Designing a minibinder against a bacterial universal stress protein

The surface covered on this bacterial universal stress protein took in its C-terminal strand, the helix and loop leading into that strand, an earlier helix and the N-terminus. It mixed leucines and valines with arginines and histidines.

Target sequence: MYHRILVAVENSEADRAILAHVARLAKLTGAELLLVHVADGWAARHFDELKLRESEEMKADRAYLEELRRDLTSQGFTVEARLALGDPATELIKAAADQHADLIAMSTHGHRFISDVLHGATADRVRHLVKIPVLLLRAQ

Starting minibinder, 77 residues: DDDDEDDDEDDVLEVAIIEIDDEPVILRKYKDGTRELEYYDPDENIPIILVFKSSIEEAKERFREELRAIREASRNQ

Co-folded model of the target and the binder:
Amino acid sequence: MYHRILVAVENSEADRAILAHVARLAKLTGAELLLVHVADGWAARHFDELKLRESEEMKADRAYLEELRRDLTSQGFTVEARLALGDPATELIKAAADQHADLIAMSTHGHRFISDVLHGATADRVRHLVKIPVLLLRAQ
Amino acid sequence: DDDDEDDDEDDVLEVAIIEIDDEPVILRKYKDGTRELEYYDPDENIPIILVFKSSIEEAKERFREELRAIREASRNQ
Repeated sequence: MYHRILVAVENSEADRAILAHVARLAKLTGAELLLVHVADGWAARHFDELKLRESEEMKADRAYLEELRRDLTSQGFTVEARLALGDPATELIKAAADQHADLIAMSTHGHRFISDVLHGATADRVRHLVKIPVLLLRAQ
Repeated sequence: DDDDEDDDEDDVLEVAIIEIDDEPVILRKYKDGTRELEYYDPDENIPIILVFKSSIEEAKERFREELRAIREASRNQ
């Protein structure tokens, strides 16, 4: 049973599948949703330190997040959305702790074999560093 | 002092196909104690991996909760 689910969104087609799955879990469990996208890169990592202005990319990220939040809220979910800046794994772990998430849901893009599964670097770090369950959905 | 953990965490110690509530599920145990259950979401037709650091019995119970959520969604579609 989950009370608050952090969903890592990528601004990609993988978001559709993971949001659909997590919405079903939230509907059944009554869990609240926290949507997090982590903008990475030199500018994002130094944004506050150097008092940088938001790029057009960051503005687009915020608009995408708000659209997702609105859509899920219209479906009856309690949803918050957050754009984080910096290292994806670090920021997802911080957000999960800050918001008391009890599940982290993420998309992965690694290779899969029956006996050997390669996770993306972010997913690999998150699953090793958190104590809460991690739900990984492989994007197609 | 944690560099060796990365290699150990990626080593699969055991792979099995188990059945939970009539659903075939791939179970992976990693050397570091991490466990994964891999199953498919029938509505989205994608693989889902549930990562736990608990016992296999706890993971099975968590999967049963996930399976209920999946089946409820399918019934509502």

Every structure and every change in binding described here came from computational prediction, and none was measured. A script chose the mutations, all in the binder, and each mutant was compared with its parent, the best design up to that point.

With alanine in place of Glu44 and glutamine in place of Ile49, the binder was predicted to underperform the parent. The mutations removed a loop charge and made a position on the fourth strand polar. Neither design could be placed reliably on the target, so contacts offered no explanation, and the starting design stayed.

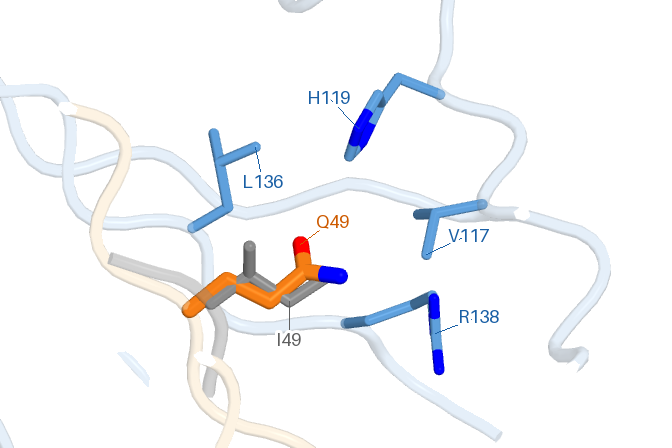
Glutamine in place of Ile49, with the old side chain gray, the new one orange, and target Val117, His119, Leu136 and Arg138 blue. Only one of the repeated predictions is pictured each time, with dashes for its possible hydrogen bonds; the text follows the consensus of the predictions, so the two can differ.

If tested, glycine in place of Pro47 was expected to come out behind the parent. Glycine may have loosened the fourth strand, but without a credible binding arrangement that remained a guess. The mutation was dropped.

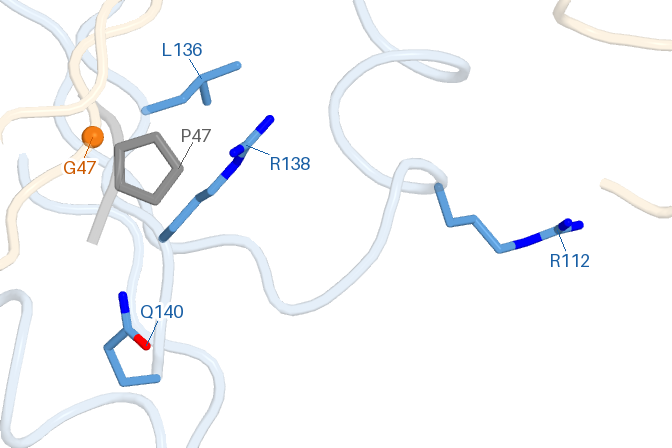
Glycine in place of Pro47, with target Arg112, Leu136, Arg138 and Gln140.

Between the parent and a mutant with phenylalanine in place of Glu38 and leucine in place of Ile48, the better predicted binder was the parent. An aromatic ring on the third strand and a reshaped hydrophobic side chain on the fourth still left the docking uncertain, and neither was kept.

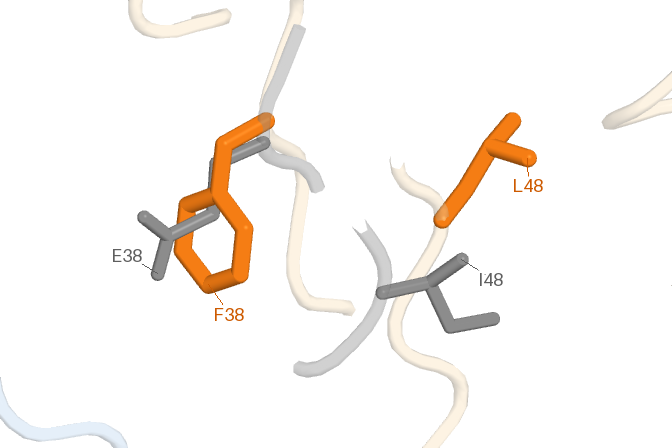
Leucine in place of Ile48 and phenylalanine in place of Glu38, with the old binder laid onto the new pose and no target residue near enough to draw.

Per the model, histidine in place of Arg62 probably boosted affinity greatly. The binder now had a defined position, with this helix residue lying against target Tyr2 and hydrogen bonding to it. A compact polar ring plausibly fitted beside the tyrosine better than a long, charged arginine. This mutant became the parent.

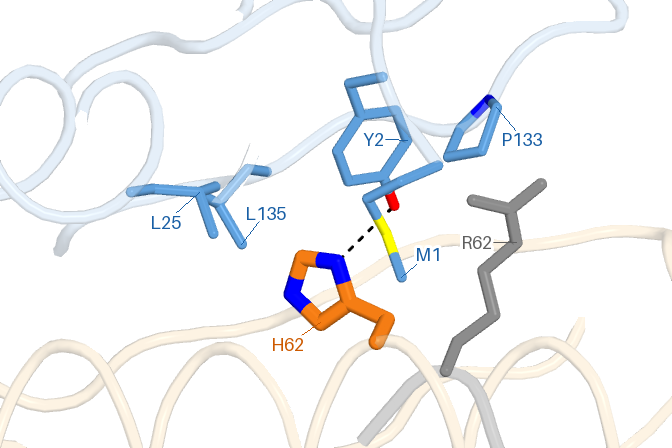
Histidine in place of Arg62, with target Met1, Tyr2, Leu25, Pro133 and Leu135.

With isoleucine in place of Pro47 and arginine in place of Glu61, the binder was predicted to outbind the parent by a wide margin. Position 47 kept its backbone hydrogen bond to target Arg138 while its packing moved from that residue to target Gln140. Binder Asn45 also paired with the Gln140 backbone, and binder Asp32 gained a hydrogen bond to target His128, although binder Asp41 lost its links to target His21 and Arg24.

Isoleucine suits a strand better than proline and may have extended the pairing. Helix position 61 only grazed target Met1 before and after, but the mutations were not separated, and both were carried forward.

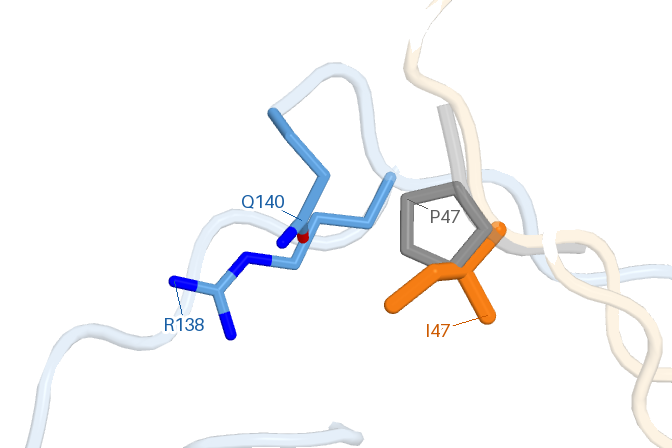
Isoleucine in place of Pro47, with target Arg138 and Gln140.

Glutamine in place of Ile49, this time alone, was expected to come out level with the parent. The backbone hydrogen bond to target Leu136 survived, suggesting that this strand position worked mainly through its main chain. Binder Leu50 gained contact with target Leu135 as binder Val51 lost it with target Leu136. Isoleucine stayed.

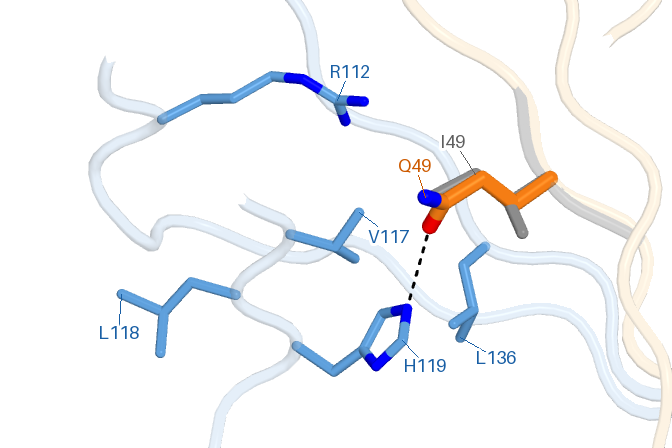
Glutamine in place of Ile49, with target Arg112, Val117, Leu118, His119 and Leu136.

Of the parent and a mutant with lysine in place of Arg28, asparagine in place of Glu38, leucine in place of Ile46 and aspartate in place of Leu50, the better predicted binder was the parent. The mutant docked differently: position 46 left target Leu137 and Ala139 for Leu118, Val134 and Leu136, and the new aspartate formed a salt bridge with target Arg138. Leu50 had rested lightly on a mostly hydrophobic patch, where a charge was perhaps unwelcome. All four mutations were discarded.

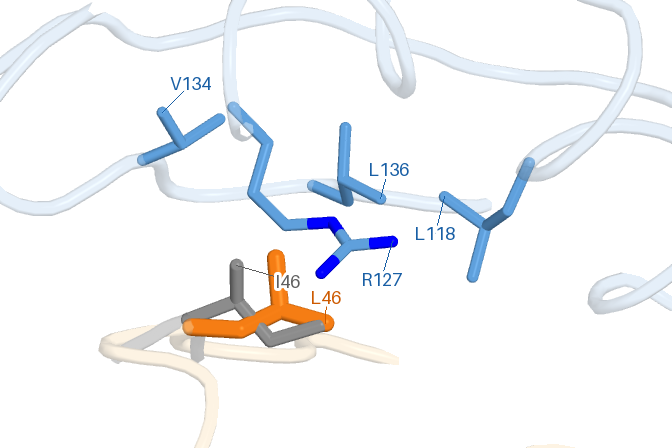
Leucine in place of Ile46, with the old binder laid onto the new pose, and target Leu118, Arg127, Val134 and Leu136.

Threonine in place of Asp7, serine in place of Thr34, leucine in place of Ile49 and leucine in place of Ala69 together probably lowered affinity, per the model. On the helix, Leu69 added target His21 to its contacts with Arg24 and Leu25, while Leu49 settled against target Leu136. However, binder Ile47 lost its packing against target Gln140, as did binder Val51 against target Leu136. The extra bulk may have disturbed the fit, but no single mutation could be blamed, and none was kept.

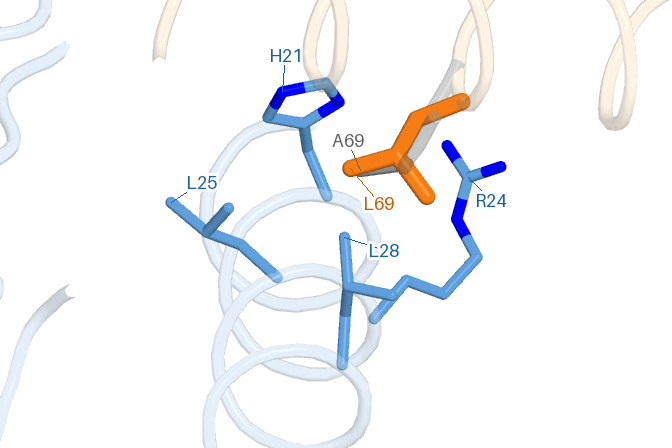
Leucine in place of Ala69, with target His21, Arg24, Leu25 and Leu28.

With phenylalanine in place of Asp4, the modelled binder appeared to match the parent. This position in the acidic N-terminal loop made no lasting contact with the target in either form, so the ring presumably had nothing to engage. The parent was retained.

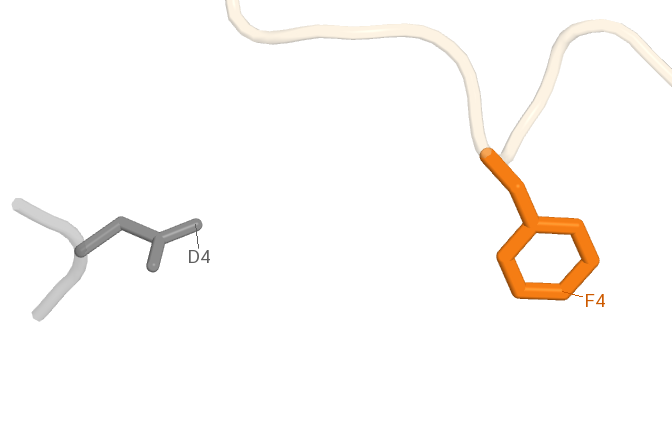
Phenylalanine in place of Asp4, with the old binder laid onto the new pose and no target residue near enough to draw.

A mutant with asparagine in place of Asp1, leucine in place of Thr34, serine in place of Val51 and glutamine in place of Glu66 was expected to come out ahead of the parent. On the third strand, Thr34 had only brushed target Arg127, whereas leucine lay against both Arg127 and His128. Ser51 gave up valine's packing against target Val134 and Leu136 but kept its backbone bond to Val134 and its contact with Arg127. Meanwhile, binder Ile49 and Leu50 closed onto target Leu136 and Leu135, respectively.

On the helix, Gln66 lost the hydrogen bond to target Tyr2 but kept the one to target His21, and a neutral amide may have sat more comfortably against target Leu25 and Leu135. Position 1 remained outside the interface. The credit could not be divided, and all four mutations entered the new parent.

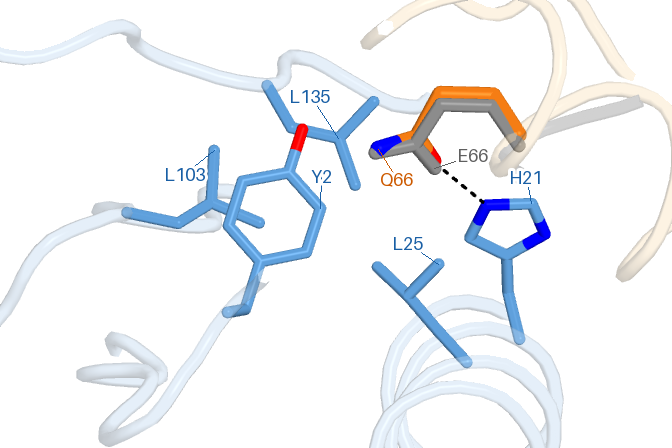
Glutamine in place of Glu66, with target Tyr2, His21, Leu25, Leu103 and Leu135.

Between the parent and a mutant with asparagine in place of Leu34, phenylalanine in place of both Ile46 and Ile47, and arginine in place of Ile49, the parent was by far the better predicted binder. The mutant could no longer be docked with confidence. The isoleucines had lined target Leu136 through Gln140, and replacing these strand-favoring residues may have undermined the pairing, just as the leucine against target Arg127 and His128 was removed. The set was dropped.

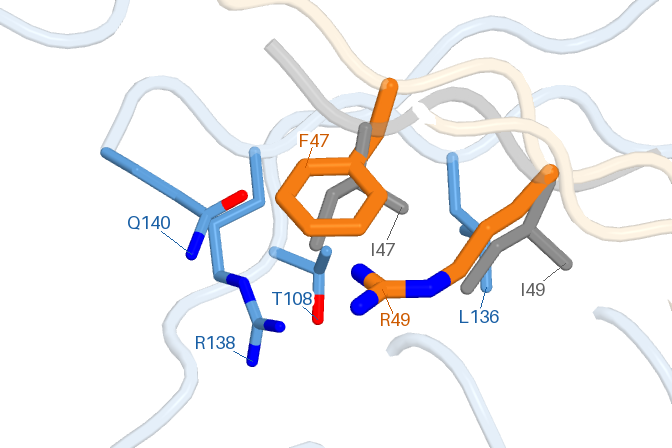
Arginine in place of Ile49 and phenylalanine in place of Ile47, with the mutant laid onto the parent's pose, and target Thr108, Leu136, Arg138 and Gln140.

Per the model, phenylalanine in place of Tyr40, valine in place of Ile46, tryptophan in place of Arg68 and methionine in place of Ala69 probably lowered affinity sharply. The shorter Val46 held target Leu137 but lost Ala139. Trp68 gave up the contact with target Leu28, and Met69 lay against target Leu25 and Leu28 without alanine's backbone bond to target Arg24. Binder Ala73 also lost that arginine, suggesting that the bulkier residues displaced the helix. Nothing was carried forward.

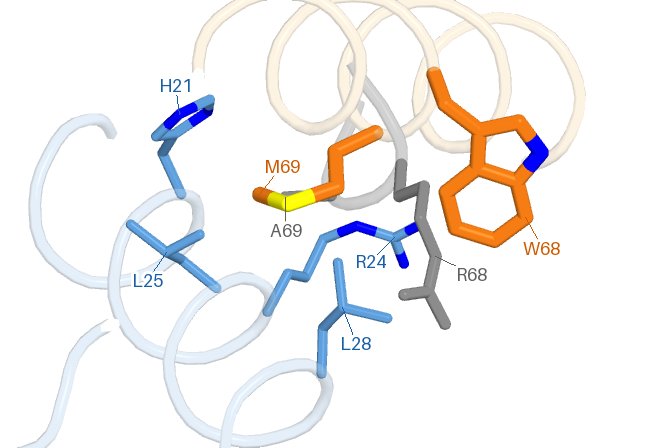
Methionine in place of Ala69 and tryptophan in place of Arg68, with target His21, Arg24, Leu25 and Leu28.

With aspartate in place of Asn76, the binder was predicted to match the parent. Neither residue engaged the target consistently from this end of the helix, so the new charge apparently found no partner. Asparagine stayed.

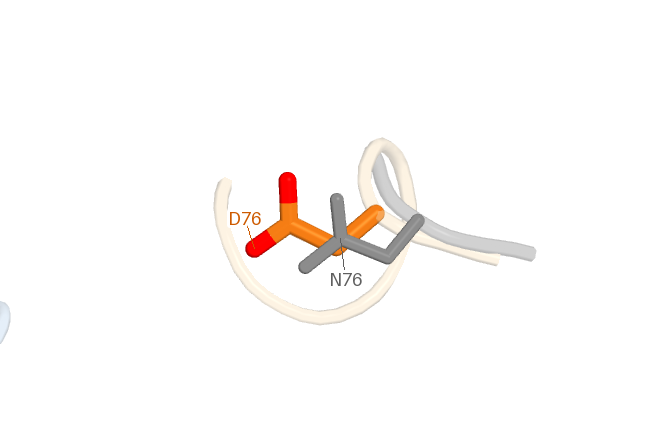
Aspartate in place of Asn76, with no target residue near enough to draw.

If tested together, threonine in place of Ile48, aspartate in place of Ser51 and lysine in place of both Arg61 and Arg68 were expected to come out far behind the parent. Asp51 gained a salt bridge with target Arg127, but Thr48 only skimmed target Leu137, Lys68 loosened from target Leu28, and binder Leu50 lost target Pro133. Position 61 remained marginal. The lost hydrophobic packing may have outweighed the new charge pair, and the mutant was set aside.

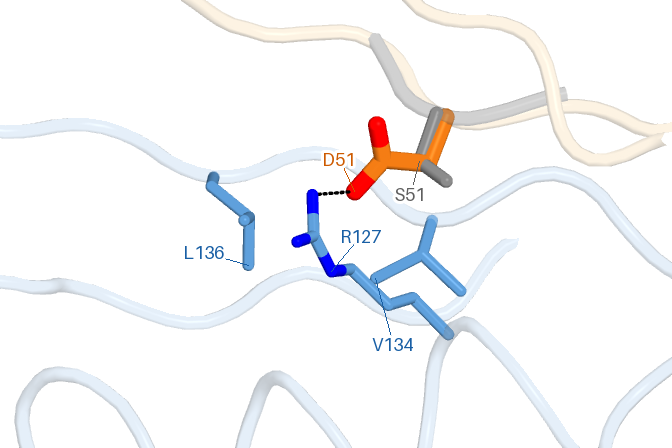
Aspartate in place of Ser51, with target Arg127, Val134 and Leu136.

Of the parent and the mutant with tyrosine in place of Glu36, the much better predicted binder was the parent. From the third strand, glutamate had formed a salt bridge with target Arg127. Tyrosine instead hydrogen bonded to that arginine and lay against it and target Leu118, and further contacts appeared elsewhere. As the only mutation, it suggested that the charge pair was worth more than this added packing. Glutamate stayed.

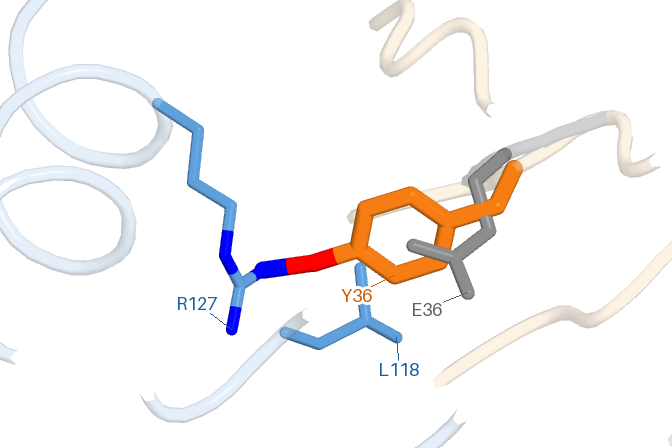
Tyrosine in place of Glu36, with target Leu118 and Arg127.

Methionine in place of Asp32 with isoleucine in place of Ser51 probably left affinity about the same, per the model. The binder shifted, and Ile51 met target Phe113, Ile114 and Leu136 while keeping its backbone bond to Val134. Loop position 32 exchanged a hydrogen bond to target His128 for packing against target Arg127. Binder Glu36 lost its salt bridge, for which the new hydrophobic contacts may have compensated. The parent stood.

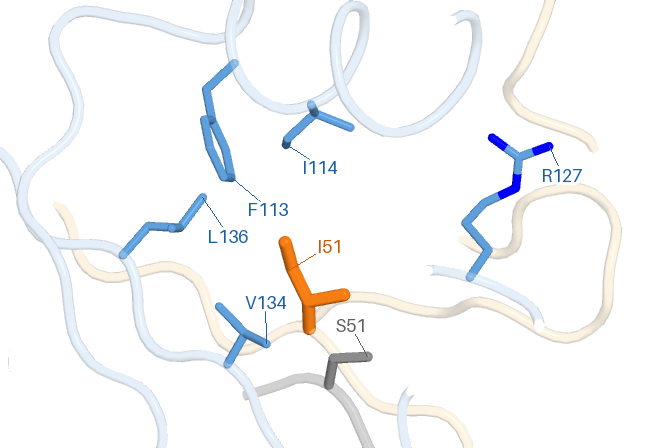
Isoleucine in place of Ser51, with target Phe113, Ile114, Arg127, Val134 and Leu136.

With tryptophan in place of Ser51 and aspartate in place of Ala73, the binder was predicted to underperform the parent badly. Trp51 spread over target Ala123, Arg127, Val134 and Leu136, and Asp73 on the helix gained a salt bridge with target Arg24. Yet binder Glu36 lost its bridge to target Arg127, and binder Leu34 lost target His128. The large ring may have crowded them out, although its effect was not isolated. Neither mutation was kept.

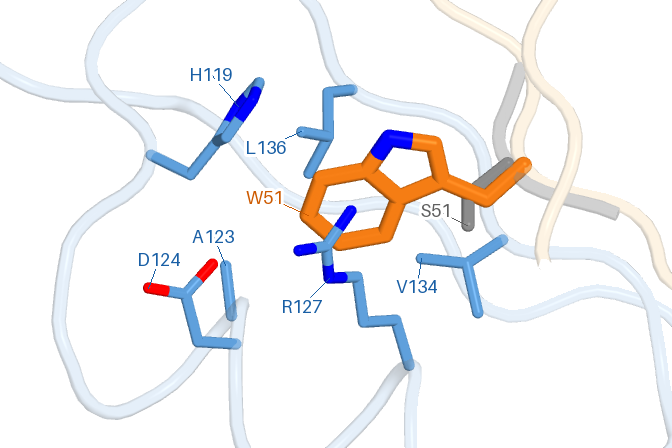
Tryptophan in place of Ser51, with target His119, Ala123, Asp124, Arg127, Val134 and Leu136.

The best design overall therefore differed from the start by Asn1, Leu34, Ile47, Ser51, Arg61, His62 and Gln66. It had a confidently modelled interface and was predicted to bind far better than the starting design.

Final sequence: NDDDEDDDEDDVLEVAIIEIDDEPVILRKYKDGLRELEYYDPDENIIIILSFKSSIEEAKRHFREQLRAIREASRNQ

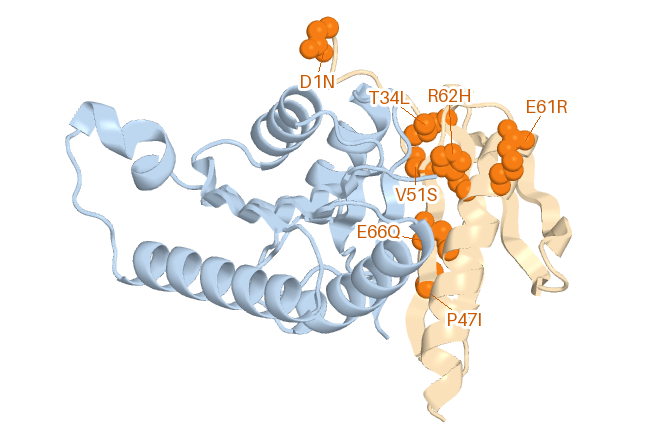
The whole final complex, with the target pale blue, the binder pale orange and the side chains that differ from the start as orange spheres.

The predictions favored a binder strand paired with the target's C-terminal strand, with backbone bonds from binder Asn45, Ile47, Ile49 and Ser51 to target Gln140, Arg138, Leu136 and Val134, respectively. Between these, the favored side chains were aliphatic: Ile46 and Ile48 against target Leu137, and Leu50 against target Pro133 and Leu135. Position 49 tolerated glutamine. On the neighboring strand, the preferred design had an acid at 36 for target Arg127 and a leucine at 34 across target Arg127 and His128.

On the helix, the predictions most clearly favored histidine at 62 against target Tyr2. The best design also had glutamine at 66 for target His21, arginine at 68 along target Leu28, and small alanines at 69 and 73 beside target Arg24. They argued directly against tyrosine at 36 and glycine at 47 and, through combined mutants only, against polar residues at 48 and 50, aromatics at 46 and 47, aspartate or tryptophan at 51, and extra bulk at 68 and 69. New salt bridges brought no predicted benefit in mutants that also gave up established packing.